# Side-chain choices in a minibinder against a bacterial Hsp90 activator homologue

The target is a bacterial Activator of Hsp90 ATPase homologue 1/2-like C-terminal domain-containing protein, or possibly one domain of it.

Target sequence: MASTGNDKGAPVATAMMMIRRPVADVFAAFVDPAITTKFWFSRGSARLQPGGTAQWFWDTYGVSATVNVLDFEPGARLRIEWGDPGAMTFVEWTFTALSPDRTFVRVVESGFRGDDKAVVARALDSTGGFNLLLAGAKAWLEHGIELALVPDHVPEDARHLV

Starting minibinder, 77 residues: MVLAELEYKGGELQIWRSEDGKYYAMYISKDGKYFFYKITVISDDEVEVEFMNVAENEEQAKLAEELIEEIIEYMLQ

The two are predicted to dock like this:
Amino acid sequence: MASTGNDKGAPVATAMMMIRRPVADVFAAFVDPAITTKFWFSRGSARLQPGGTAQWFWDTYGVSATVNVLDFEPGARLRIEWGDPGAMTFVEWTFTALSPDRTFVRVVESGFRGDDKAVVARALDSTGGFNLLLAGAKAWLEHGIELALVPDHVPEDARHLV
Amino acid sequence: MVLAELEYKGGELQIWRSEDGKYYAMYISKDGKYFFYKITVISDDEVEVEFMNVAENEEQAKLAEELIEEIIEYMLQ
């Protein structure tokens, strides 16, 4: 434990979901934009590769993120940093095979910066977003259904309501 | 670090060592299907290669076993 006598960590975003598919298939869904775009971002520049870089685009929101792959352990763990240079956070997925066709996914984002209020707001927002994308992933991988949860979360013509 | 990038039956096979020193392989078939492997080095002359997926049919099972042999061959050269 590298704590300097302070047991409180900075807020993190956390989400989890059991998906009724083999661990390798669930892992691949986060690696390959041909699959990931069914439930999360709208375009990706490349598959994630060990030590590689990619750009992800959420076209409905007009935003993008640079993604650098930090750890790539097939069927077990994926860790990236993402965002804009100088302001990146870390995202880590862990994948656990509960049975041959049942995978438990946990995703954690950490490293938020800013004052306390900004950090809490960003962690809450990401927690919501990760839970939406995990629900979408479950629908797509288990049933072949695109729910569009991420773009429909706050469509442009509803932004005045939030 | 990536140790090898090989073509096999129209697909791409990568073998790499992660920063914690563990070895892995990934194969992407010409049809876009992913095969994942964990590689355990036992000795200078022996490695174990574990297929991490569940083969959906006999064709995939055969391909997965062929790729194990390709990985073993690379690791022991």

The site on the target combines helix residues (Ala24, Phe27, Ala28, Val31), strand residues (Asp71, Phe72, Glu73, Arg77, Arg79) and loop residues (Pro22, Asp32, Arg47, Leu48, Gln49, Pro50, Pro74). None of these binders has been made or assayed; all structures and outcomes are computed.

Each mutant is built from and compared with the working design, the best binder so far. Initially this is the starting sequence, which the model cannot place reliably on the target.

## 1. Met26Lys

Met26Lys is disfavored by the calculation. It puts a positive charge in place of a flexible, nonpolar side chain on the binder's third strand. Neither version docks convincingly, so contacts cannot explain the result.

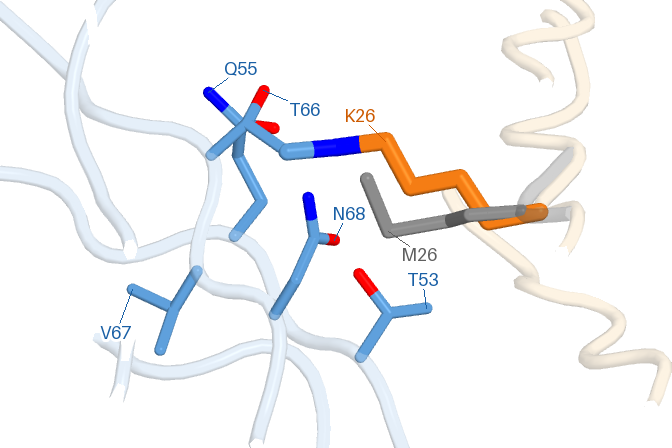
Met26Lys, with the old binder laid onto the new pose, the old side chain gray, the new one orange, and target residues including Thr53, Gln55 and Thr66 blue. In every panel, a dashed line is a polar contact in that particular model; only those that persist from model to model count as bonds in the text.

## 2. Ile28Tyr

Predicted affinity is lower with Ile28Tyr. Also on the third strand, this mutation exchanges a branched aliphatic group for a larger aromatic ring. Bulk may matter, but there is no dependable complex in which to check.

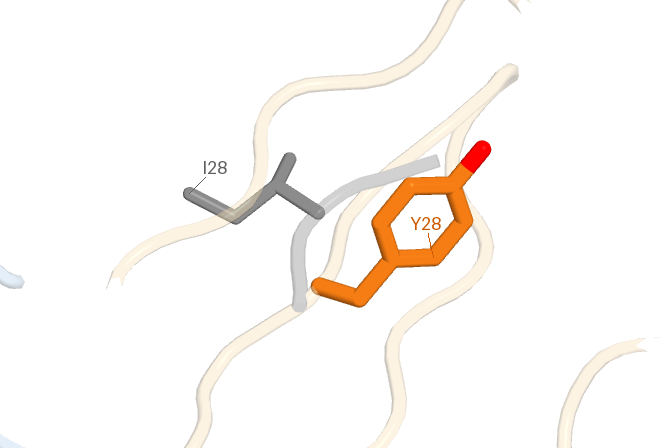
Ile28Tyr, with the old binder laid onto the new pose and no target residue near enough to draw.

## 3. Asn53Leu

Asn53Leu is expected to hurt. A binder loop loses a polar amide and gains a hydrophobic side chain. Asparagine often suits turns, although the uncertain placement of both binders leaves the cause open.

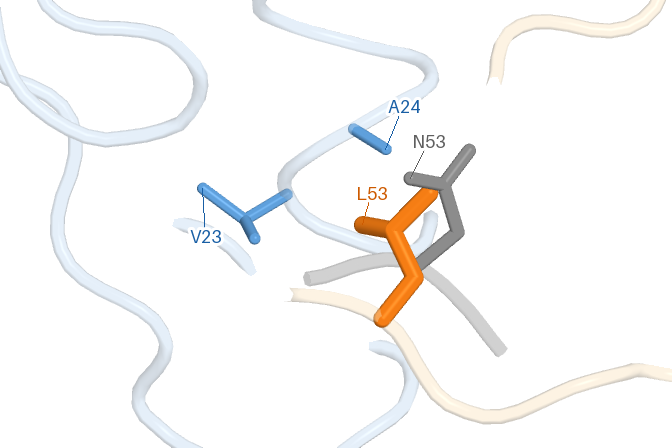
Asn53Leu, shown with target Val23 and Ala24.

## 4. Phe36Glu

The Phe36Glu mutant is less likely to bind, by the model. An aromatic ring on the fourth strand becomes a carboxylate, which is costly to bury. No contacts can be trusted before or after.

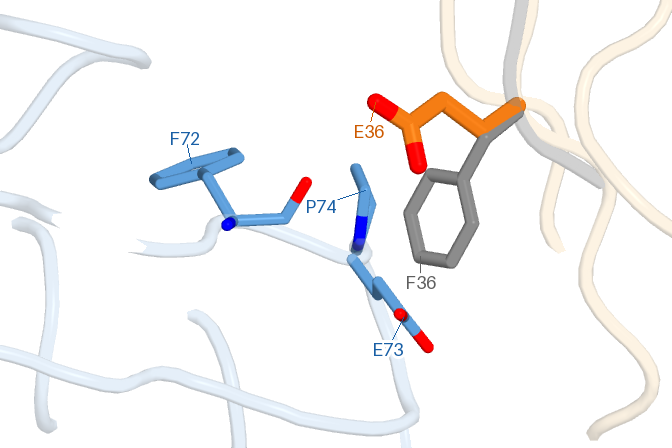
Phe36Glu with target Phe72, Glu73 and Pro74, the old binder overlaid on the new pose.

## 5. Met26Gln

Met26Gln lowers predicted affinity, and the binding geometry stays unresolved. Glutamine is uncharged and about as long as methionine, so this result and the lysine one together suggest that the position dislikes polarity.

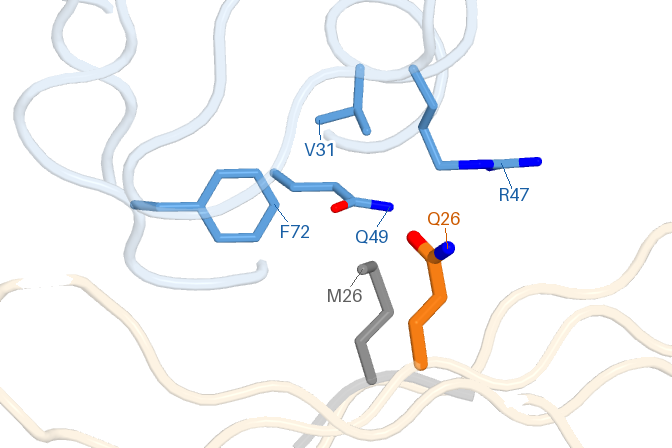
Met26Gln, shown with target Val31, Arg47, Gln49 and Phe72.

## 6. Phe36Met

Phe36Met leaves predicted affinity about the same. Docking remains uncertain, but the contrast with glutamate suggests that hydrophobic character matters here. The starting sequence is still the working design.

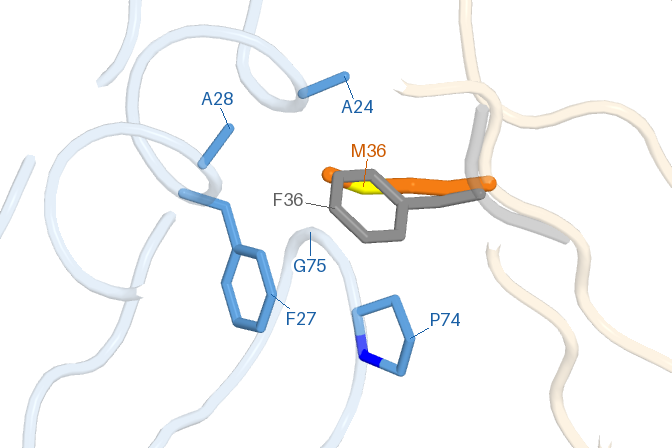
Phe36Met amid target Ala24, Phe27, Ala28 and Pro74.

## 7. Met52Leu

Met52Leu is favored by the calculation and enters the working design. The binder now adopts a credible pose, with Leu52, in a loop, resting against target Pro74. Leucine is branched and less flexible than methionine, which may suit the proline's rigid, nonpolar ring. There are no reliable methionine contacts for comparison.

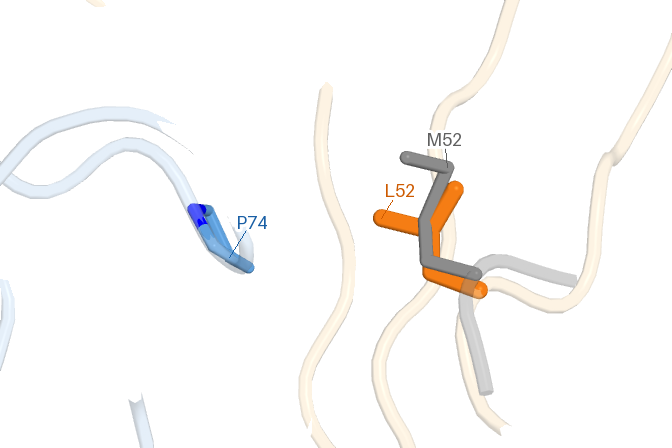
Met52Leu beside target Pro74.

## 8. Phe36Arg

Predicted affinity is far lower with Phe36Arg. In the working design, Phe36 lies against target Ala24, Phe27, Ala28 and Pro74; with arginine, the model no longer settles on a complex. This nonpolar patch probably cannot compensate for burying a charge, which also fits the glutamate and methionine results.

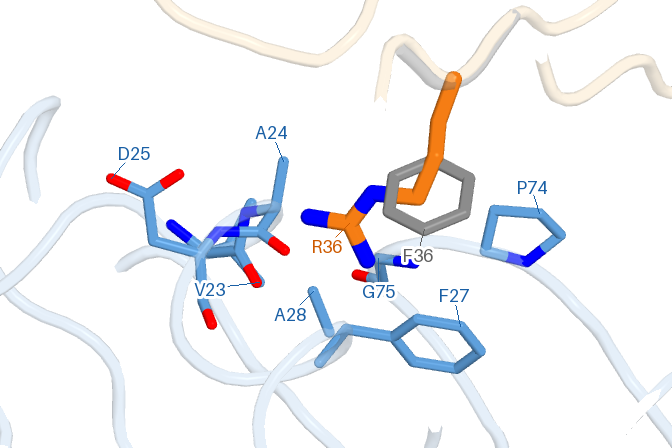
Phe36Arg laid onto the earlier design's pose, with target residues including Ala24, Phe27, Ala28 and Pro74.

## 9. Met26Leu

Met26Leu is strongly disfavored by the calculation. Binder Met26 contacts target Phe72, whereas the mutant cannot be positioned with confidence. Since leucine is also nonpolar, hydrophobicity alone seems insufficient. Methionine's longer, unbranched chain and polarizable sulfur may fit the aromatic ring better.

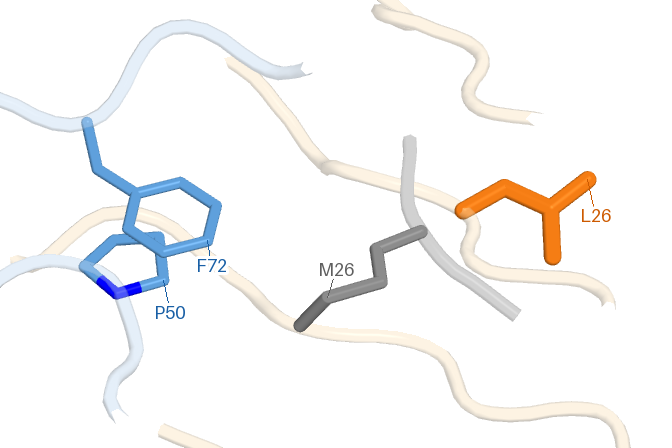
Met26Leu near target Pro50 and Phe72.

## 10. Gln14Glu

Gln14Glu makes little difference to predicted binding and is not kept. On the binder's second strand, Gln14 hydrogen-bonds to target Gln49, while glutamate only grazes Gln49 and Pro50. That bond apparently contributes little, as is common where water can substitute for either partner.

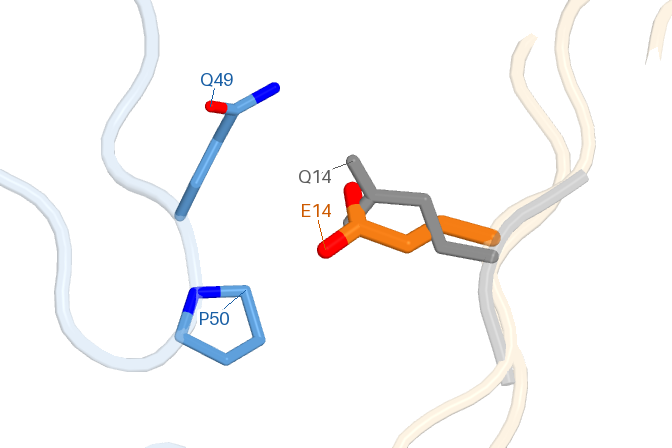
Gln14Glu beside target Gln49 and Pro50.

## 11. Gln14Ile

Predicted affinity is much higher with Gln14Ile, which joins Met52Leu in the working design. The hydrogen bond to target Gln49 disappears, and isoleucine makes only glancing contact with target Arg47 and Gln49. Binder Phe36 also loses touch with target Ala24.

These contacts do not explain so large a gain. One possibility is that isoleucine, a beta-branched residue well suited to strands, steadies the binder's own sheet in a way that glutamine and glutamate do not.

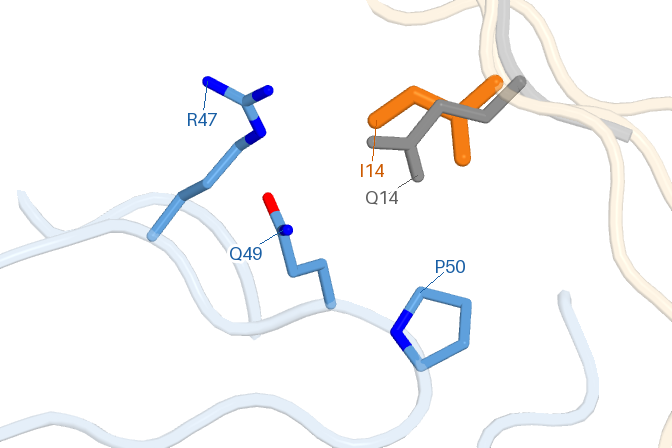
Gln14Ile with target Arg47, Gln49 and Pro50.

## 12. Tyr34Phe

Tyr34Phe is expected to hurt binding. Tyr34, on the binder's fourth strand, sits against target Ala28, Val31, Asp32 and Arg47. Phenylalanine retains these neighbors except Ala28. The only chemical difference is the hydroxyl, which plausibly adds reach and suits the charged residues at this edge of the patch.

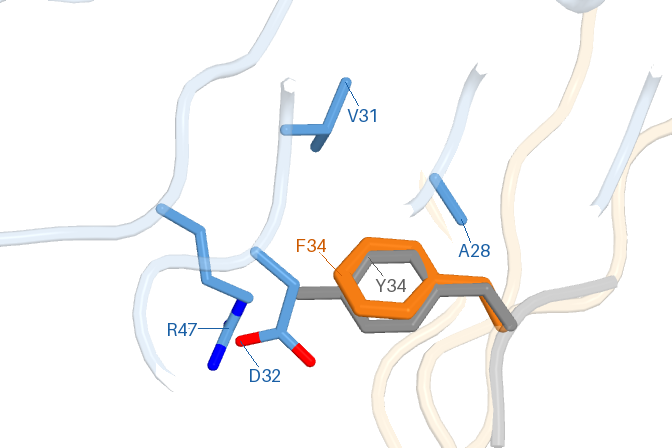
Tyr34Phe among target Ala28, Val31, Asp32 and Arg47.

## 13. Tyr34Lys

By the model, the Tyr34Lys mutant is far less likely to bind. The ring that meets target Ala28, Val31, Asp32 and Arg47 is gone, and no trustworthy pose remains. Lysine could in principle pair with Asp32, but the milder loss with phenylalanine suggests that a broad aromatic surface matters more.

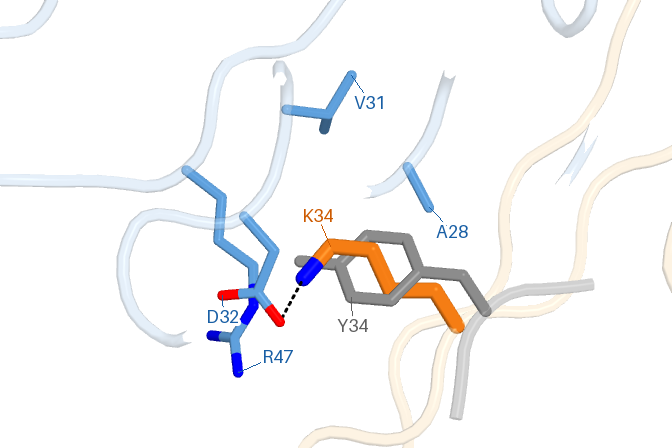
Tyr34Lys, shown with target Ala28, Val31, Asp32 and Arg47.

## 14. Ile28Arg

The calculation disfavors Ile28Arg. Binder Ile28 leans on target Arg47. Arginine keeps that contact and forms a salt bridge with target Asp32, but brings its positive charge close to that of Arg47.

The surroundings shift too. Binder Tyr34 gains a hydrogen bond to target Asp32 but stops packing against Val31 and Arg47. Binder Ile14 and Phe36 settle against target Gln49 and Ala24, respectively, while binder Leu52 leaves target Pro74. Repulsion and lost packing probably outweigh the additions.

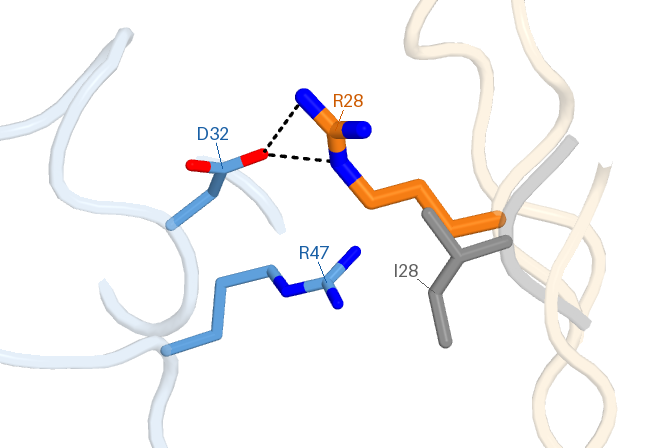
Ile28Arg near target Asp32 and Arg47.

## 15. Met26Glu

Met26Glu sharply lowers predicted affinity. Methionine at this stage touches target Gln49 and Phe72, and with glutamate the binder's placement becomes unreliable. A carboxylate is likely a poor partner for the phenyl ring, consistent with a position that needs both nonpolar character and methionine's shape.

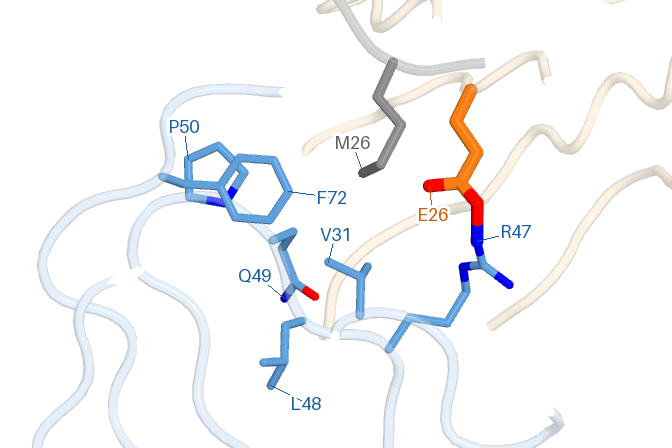
Met26Glu with target residues including Arg47, Gln49, Pro50 and Phe72.

## 16. Asp20Arg

Asp20Arg is expected to help and is carried forward. Asp20, in a binder loop, lies near the likewise negative target Glu73. Arginine replaces that pairing with a salt bridge, although it also approaches the positive target Arg77.

Binder Ser18 now touches and hydrogen-bonds to Glu73, binder Val2 meets target Pro50, and binder Tyr34 loses contact with target Ala28. Better charge matching around Glu73 plausibly outweighs the costs.

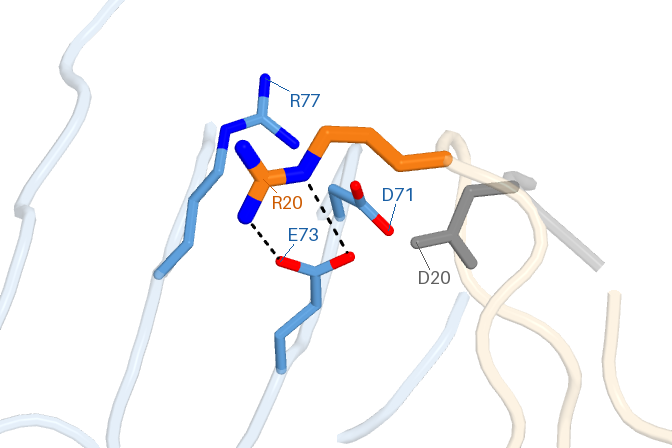
Asp20Arg with target Asp71, Glu73 and Arg77.

## The best design and what the target wants

The best design of the series carries Gln14Ile/Asp20Arg/Met52Leu. Its predicted affinity is far higher than that of the start, and its interface is modelled with confidence.

Final sequence: MVLAELEYKGGELIIWRSERGKYYAMYISKDGKYFFYKITVISDDEVEVEFLNVAENEEQAKLAEELIEEIIEYMLQ

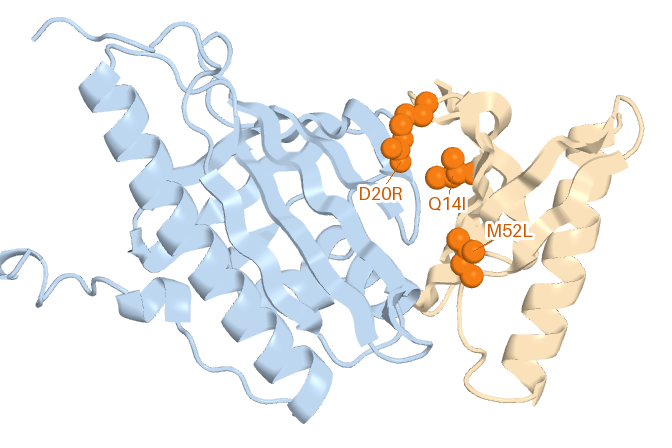
The final complex, with the target pale blue, the binder pale orange, and the Gln14Ile/Asp20Arg/Met52Leu side chains as orange spheres.

The predictions favor a nonpolar center built around target Phe27, Phe72 and Pro74. Binder position 36 needs a hydrophobic side chain, position 26 prefers methionine to every replacement tried, and position 52 prefers leucine to methionine. Binder Trp16 and Tyr24 also cover Pro74, with Trp16 hydrogen-bonding to the Phe72 backbone, though neither is varied here.

Toward target Arg47, the model favors binder Ile28 and Tyr34, the latter hydrogen-bonding to that arginine in the final complex. Isoleucine is preferred at binder position 14 despite little direct contact. At the rim, charges are complementary: binder Arg20 pairs with target Glu73, while the unvaried binder Glu12 and Glu19 pair with target Arg47 and Arg77, respectively.

The calculations argue against charge at binder positions 26 and 36, removing the ring or hydroxyl at 34, and tyrosine or arginine at 28. Leucine at 53 is also disfavored, though without a reliable structure to explain it. A new salt bridge appears worthwhile only when the packing around it largely survives.